# Swapping side chains on a minibinder for an HPt domain

The target was an HPt domain-containing protein from Lachnospiraceae. Its binding site was mostly helical, with methionines, leucines and glycines lying among charged residues.

Target sequence: MSMVDELKELGANVDEAMQRFMNNAALYEKMLKKLPNMMKGKQVMEAIETGNIDGAIEIAHTLKGVLGNLSITPLYEAYTDIVALLRQNDMEKAKSILENSFPVEEKVAACIEKYQ

Starting binder, 94 residues: DEFEERLDRFIEELMEILDGIRDRNSEDLRRVERILAEFLAELSRRYEETDDPERRDEIEDILFLAFFLRYGLQDFRDNGDRTYFRFLREFFEQ

Folding the sequences together gives this model.
């Protein structure tokens, strides 16, 4: 089972990724290997808890884009909601979604790191 | 080297065009998308032709940024959001 096959089981939209990465699974895997170092969900949480809401939005919005570009759909959807909720000043719902996403973030990162 | 000079010129041209784009349906946006598509194709070809691990790592980083910019251009076209343009500028300047 490949990295891409495992990520598909975790919810990655591999068909979308193939269109975006020129039907080159090896290239997609190389781009995925950059993701674990860019996962900053705990930094988003810290920014919320210290009252730096503009900083939290900036980090979360960047993560949304990175996850969307790599077609990690469940995390992309979570960060889309987190950004919207933070902009609405609904910190409790944003924190809840963020906390619920941590296990998925860990599984995605662990999957990619296994193939380093 | 010729590739690095072309890369530097591409980045400078791209940033200048992005600074000037105000309309998400403008011809400038279409021009940037076309330039980026051609650049991605060339980068991918060079990546496949390069055997030196250090050189491949450099090209991989550039490819990641180019793919992310393409995503950001799509987001600008769909939603009018320039946030990813600012992030990319900061990234290139580091």
């Amino acid at each position: 089972m490949s990295m891409v096959d495992e990520l598909k089981e975790l919810g990655a939209n591999v068909d979308e990724a193939m269109q975006r990465f020129m039907n080159n699974a090896a290239l997609y895997e190389k781009m995925l290997k950059k993701l674990p170092n860019m996962m900053k969900g705990k930094q988003v949480m810290e920014a919320i808890e210290t009252g730096n809401i503009d900083g939290a939005i900036e980090i979360a919005h960047t993560l949304k884009g990175v996850l969307g570009n790599l077609s990690i759909t469940p995390l992309y959807e979570a960060y889309t909601d987190i950004v919207a909720l933070l902009r609405q000043n609904d910190m409790e719902k944003a924190k809840s979604i963020l906390e619920n996403s941590f296990p998925v973030e860990e599984k995605v990162a662990a999957c990619i790191e296994k193939y380093q | 080297d010729e590739f690095e000079e072309r890369l530097d010129r591409f980045i400078e041209e791209l940033m200048e065009i992005l600074d000037g784009i105000r309309d998400r349906n403008s011809e400038d946006l279409r021009r940037v998308e076309r330039i980026l598509a051609e650049f991605l194709a060339e980068l991918s070809r060079r990546y496949e032709e390069t055997d030196d691990p250090e050189r491949r790592d450099e090209i991989e980083d550039i490819l990641f940024l180019a793919f992310f910019l393409r995503y950001g251009l799509q987001d600008f076209r769909d939603n009018g959001d320039r946030t990813y343009f600012r992030f990319l500028r900061e990234f290139f300047e580091q």

Binder helix 3 laid Phe64, Phe67, Phe68 and Tyr71 across a surface that included target Met31 and Gly65, while helix 4 met target His61 and Thr62. All structures and binding outcomes here were computed, not measured. Each design was made from, and compared with, the best so far, called the incumbent. Residues belong to the binder unless labelled as the target's.

## Design 1

Phe92→Leu was predicted to preserve affinity. Neither side chain at this helix 4 position made steady contact with the target, and the starting binder remained the incumbent.

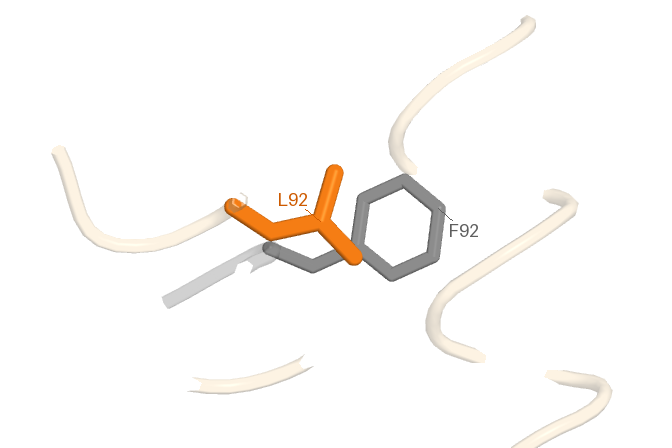
Phe92→Leu is shown with the old side chain gray and the new one orange; target residues, blue in close-ups, are too distant to appear. Each close-up shows one of several predicted models, with close polar atoms joined by dashes; some don't hold up in repeat predictions, and the text doesn't count them.

## Design 2

In the Ala41→Gln/Ile59→Leu/Thr83→His variant, the modelled interaction was greatly strengthened, and it became the incumbent. On helix 4, Thr83 had rested against target His61. His83 kept that contact, reached target Glu58, and hydrogen-bonded to both the backbone and side chain of target Thr62. Gln41 only grazed target Met22, and Leu59 made no steady contact. Histidine, which can donate and accept hydrogen bonds, offered a plausible explanation, but the three swaps were not tested separately.

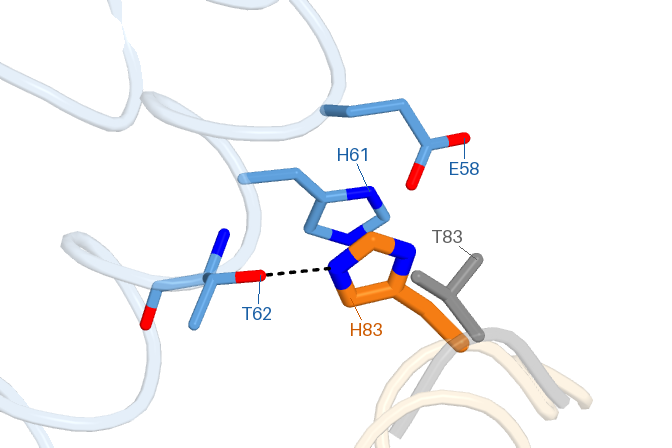
Thr83→His is shown with target Glu58, His61 and Thr62.

## Design 3

Asp57→Ser/Arg86→Gln/Phe87→Met probably left binding about as tight, by prediction, and was not kept. Ser57 lost a glancing contact with target Lys34, Gln86 gave up a salt bridge to target Glu58, and Met87 still leaned on target Thr62. The bridge may have been dispensable, unless another swap offset its loss.

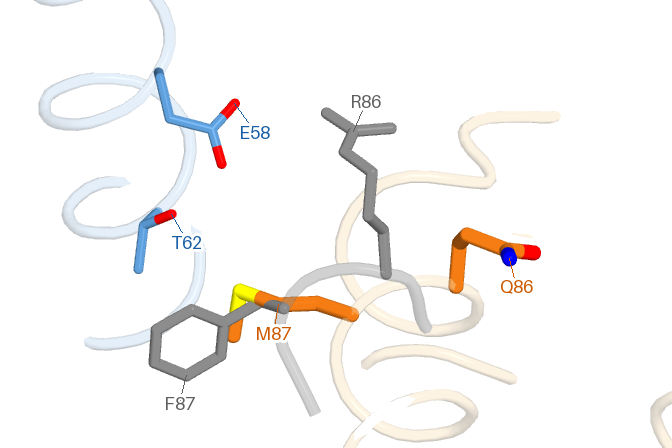
Phe87→Met and Arg86→Gln are shown with target Glu58 and Thr62.

## Design 4

Once Phe68→Tyr was made, the binder was expected to grip more loosely than the incumbent, so Phe68 stayed. Both rings lay against target Gly65 and Val66, so the contacts did not explain the loss. Perhaps the added hydroxyl was partly buried without a hydrogen-bond partner to replace water.

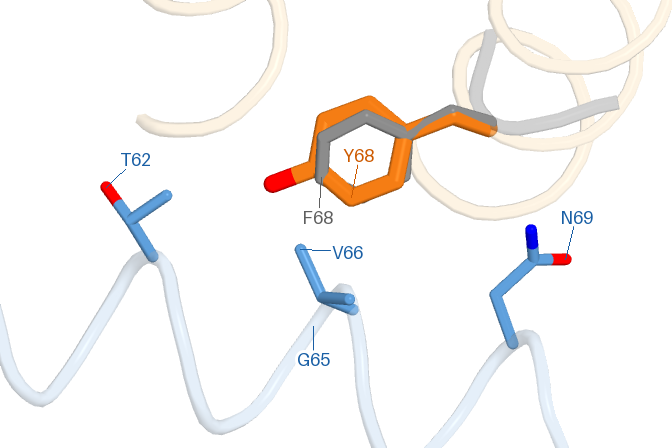
Phe68→Tyr is shown with target Thr62, Gly65, Val66 and Asn69.

## Design 5

For Arg70→Lys, the computed verdict was neutral, and the incumbent stood. Arg70, on helix 3, had touched target Arg20 and hydrogen-bonded to its backbone. Lysine did neither, suggesting that these contacts contributed little.

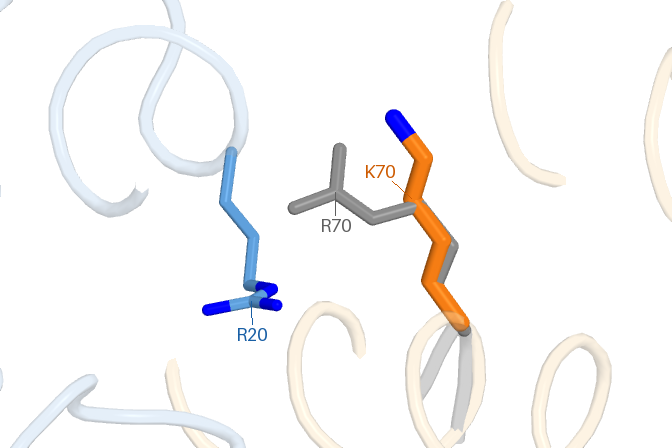
Arg70→Lys is shown with target Arg20.

## Design 6

Tyr71→Gln was predicted to lower affinity sharply and was dropped. Tyr71 had covered target Gly65, Gly68 and Asn69, which glutamine only brushed. Glycines have no side chain and leave the helix backbone exposed, so a broad, flat ring probably suited this patch better than a flexible polar chain.

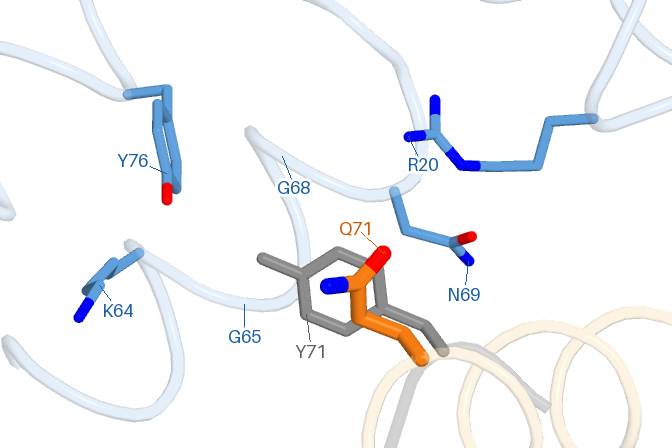
Tyr71→Gln is shown with target Arg20, Lys64, Gly65, Gly68, Asn69 and Tyr76.

## Design 7

In the Phe87→Val variant, the modelled interaction was strengthened, giving a new incumbent. Both side chains sat against target Thr62, and nearby His83 lost its contact with target Glu58. No new contact explained the gain, though compact valine may have let helix 4 settle more comfortably.

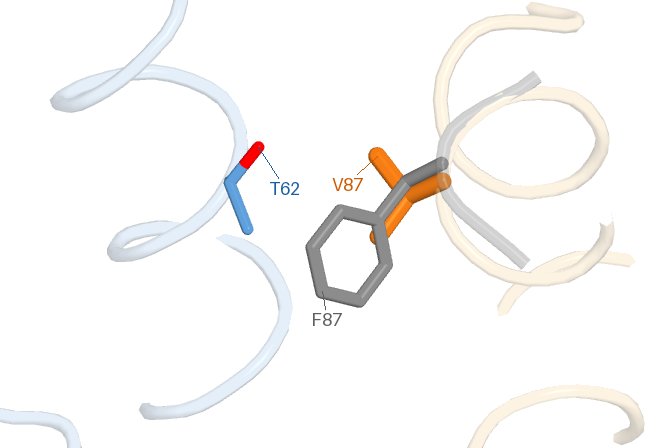
Phe87→Val is shown with target Thr62.

## Design 8

Leu29→Ile left predicted binding about as tight and was not kept. Neither isomer at this helix 2 position steadily touched the target.

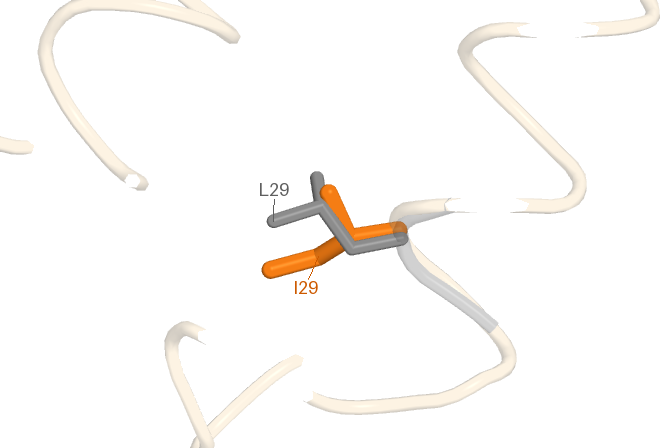
Leu29→Ile is shown with no target residue close enough to draw.

## Design 9

With Ala37→Val, the binder was expected to grip about as tightly as the incumbent, which stayed. The extra bulk on helix 2 found no lasting target contact, and alanine had made none either.

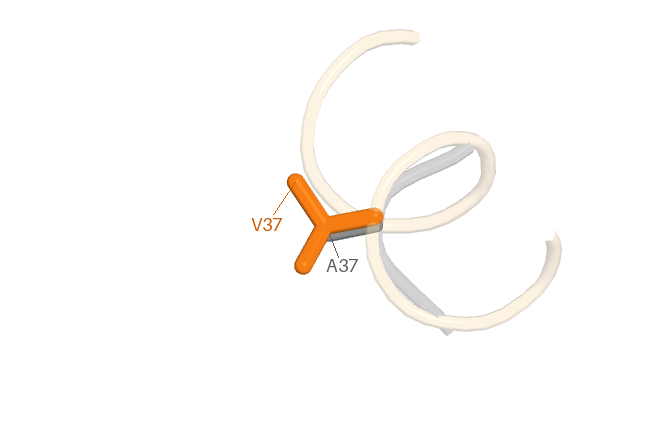
Ala37→Val is shown with no target residue in range.

## Design 10

The computed verdict on Ser44→Ile was neutral, so serine remained. Ser44, on helix 2, had touched target Met22, and isoleucine reached target Leu27 as well. Elsewhere, Leu40 settled against target Met22 and Glu60 formed a salt bridge with target Lys30. Extra contacts alone did not guarantee improvement.

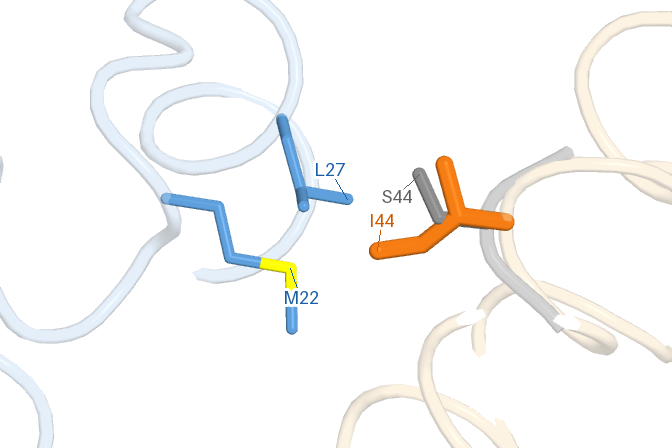
Ser44→Ile is shown with target Met22 and Leu27.

## Design 11

Leu40→Tyr/Tyr47→Leu/Tyr71→Arg was predicted to reduce affinity greatly and was discarded. The two helix 2 positions had only marginal contacts to lose. Arg71 hydrogen-bonded to target Asn69 and the backbone of target Gly65 and Gly68, but brought positive charge near target Arg20. Phe64 also lost target Lys34, and Phe67 lost target Met22 and Leu27. Repulsion and disturbed packing may have outweighed the new bonds, though no single swap could be blamed.

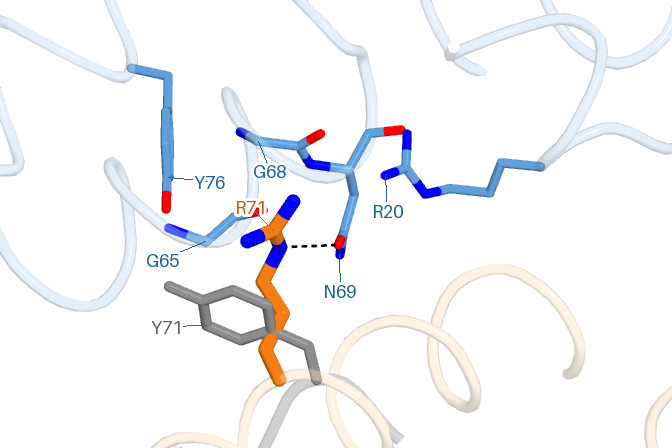
Tyr71→Arg is shown with target Arg20, Gly65, Gly68, Asn69 and Tyr76, with the old binder laid onto the new pose.

## Design 12

In the Tyr71→Phe variant, the modelled interaction was preserved, and the incumbent kept its place. Phenylalanine covered target Gly65, Gly68 and Asn69 as tyrosine had. Beside the glutamine result, this suggested that the ring mattered much more than its hydroxyl.

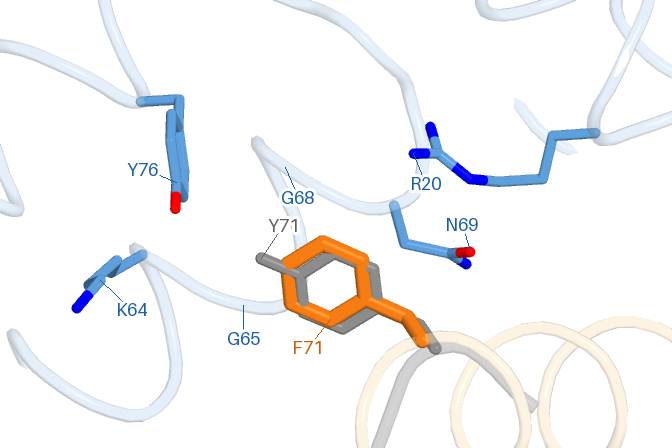
Tyr71→Phe is shown with target Arg20, Lys64, Gly65, Gly68, Asn69 and Tyr76.

## Design 13

Leu40→Gln/Tyr47→Met/Tyr71→Arg left predicted binding far weaker and was rejected. Neither Gln40 nor Met47 held a target contact, and Arg71 again made hydrogen bonds while sitting near target Arg20. Leu63 came away from target Met31, and Phe64 from target Lys34 and Met38. Two large losses sharing Arg71 made it the main suspect, although it was never tested alone.

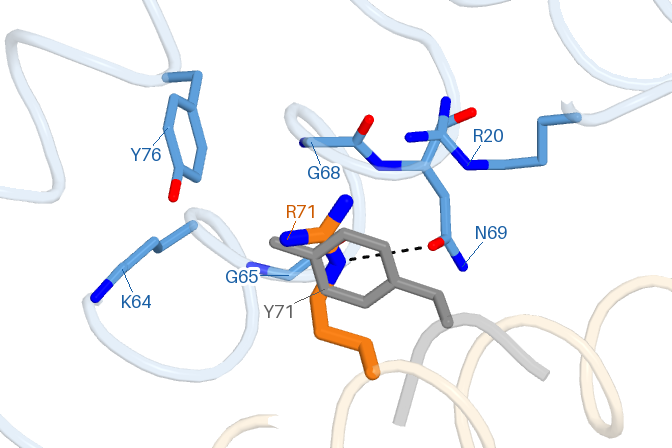
Tyr71→Arg is shown with target Arg20, Lys64, Gly65, Gly68, Asn69 and Tyr76.

## Design 14

Once Met15→Leu was made, the binder was expected to grip more tightly, and it became the incumbent. Neither residue at this helix 1 position steadily contacted the target, so the interface offered no explanation. Leucine may have steadied the binder's own fold.

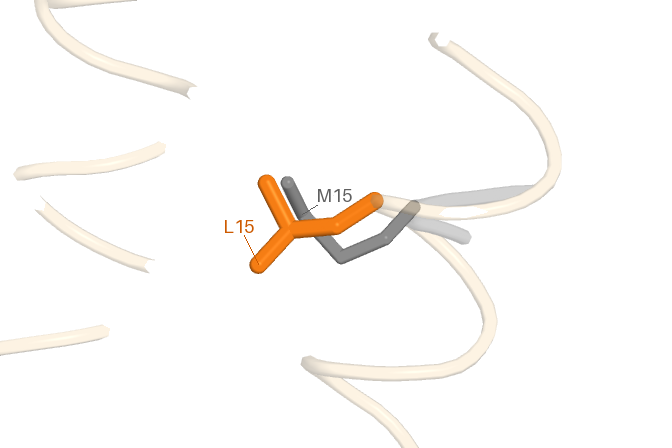
Met15→Leu is shown with no target residue near enough to draw.

## Design 15

For Glu60→Arg, the computed verdict was unfavorable, and glutamate stayed. Glu60, on helix 3, had lain against target Lys30. Arginine kept that contact and added target Met31, but put its positive charge close to target Lys34, while Arg70 lost its packing against target Arg20. Charge reversal beside two lysines was a likely cause.

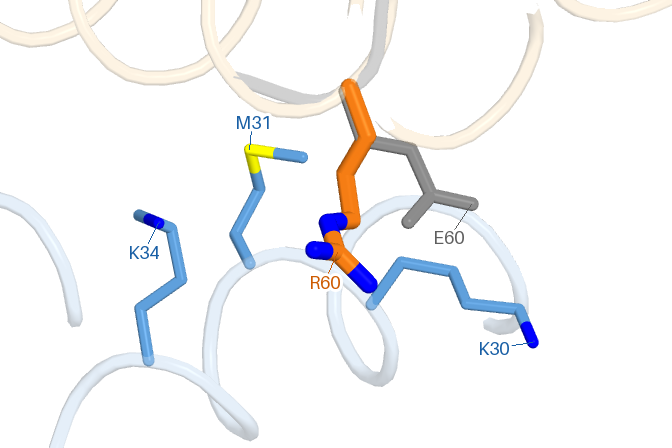
Glu60→Arg is shown with target Lys30, Met31 and Lys34.

## Design 16

Arg30→Glu/Ala37→Val/Glu58→Arg was predicted to maintain affinity and was not adopted. None of these positions on binder helices 2 and 3 steadily touched the target before or after. Ser44 lost target Met22 and Arg70 lost target Arg20, hinting that both contacts were secondary.

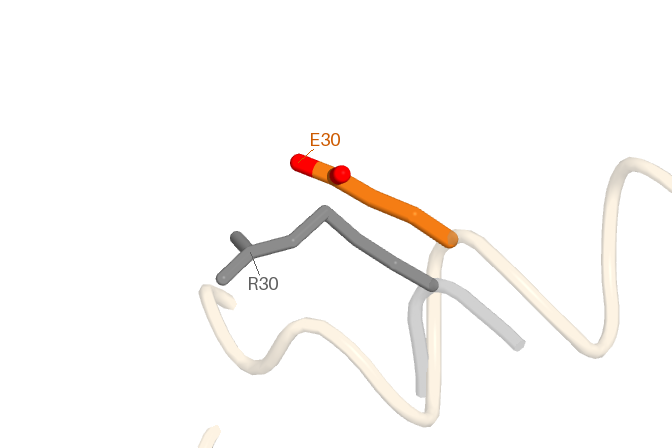
Arg30→Glu is shown with no target residue in range.

## Design 17

In the Phe67→Val/Tyr71→Leu/Glu90→Arg variant, the modelled interaction was severely weakened, so the incumbent stood. Phe67 had spanned target Phe21, Met22, Leu27 and Met31. Valine retained only the first, adding a backbone hydrogen bond to target Asn69. Leu71 kept target Gly65 and Asn69 but lost target Arg20 and Gly68. On helix 4, Arg90 turned a like-charge pairing with target Glu58 into a salt bridge. Losing two rings probably outweighed that bridge, though the effects could not be separated.

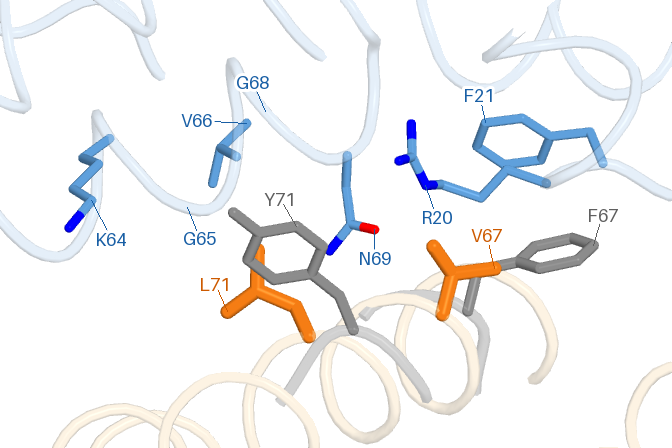
Phe67→Val and Tyr71→Leu are shown with target Arg20, Phe21, Lys64, Gly65, Val66, Gly68 and Asn69.

## Design 18

Asp51→Arg left predicted binding about as tight and was not kept. This loop position made no steady target contact with either charge, which may be why the reversal was tolerated.

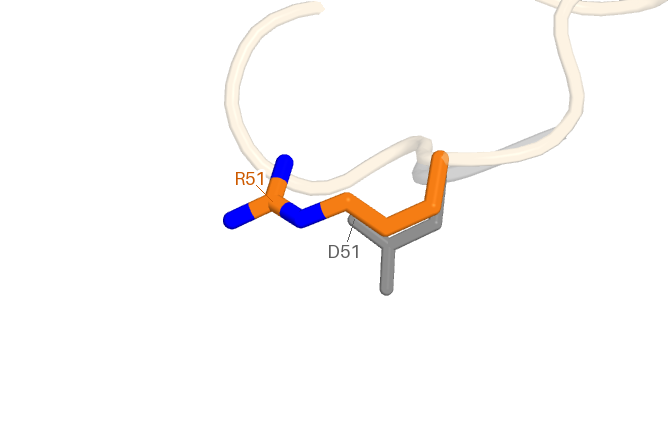
Asp51→Arg is shown with no target residue close enough to draw.

## The best design and what the predictions favored

Design 14 was the best overall, with far better predicted binding than the start. It carried Met15→Leu/Ala41→Gln/Ile59→Leu/Thr83→His/Phe87→Val.

Final sequence: DEFEERLDRFIEELLEILDGIRDRNSEDLRRVERILAEFLQELSRRYEETDDPERRDELEDILFLAFFLRYGLQDFRDNGDRHYFRVLREFFEQ

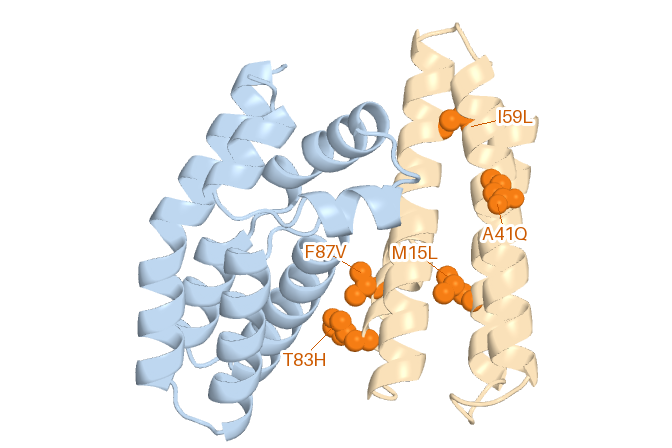
The final complex is shown with the target pale blue, the binder pale orange, and side chains that differ from the start as orange spheres.

The predictions favored an aromatic face on helix 3. Phe64 and Phe67, alongside Leu63, covered the hydrophobic patch around target Met31, although none was swapped alone. Over the target's glycines, position 68 preferred phenylalanine to tyrosine, while position 71 accepted either ring.

On helix 4, Asp81, His83 and Tyr84 supplied hydrogen bonds around target His61 and Thr62, with His83 arriving in a favorable triple swap. Compact valine was preferred to phenylalanine at 87, and leucine to methionine at 15, away from the interface. The contacts of Ser44, Arg70 and Arg86 appeared more negotiable.

The predictions argued against trading the rings at 67 and 71 for smaller or polar side chains, adding a hydroxyl at 68, or placing positive charge at 60 or 71, near target Lys34 and Arg20. New hydrogen bonds and salt bridges did not rescue designs that gave up aromatic packing.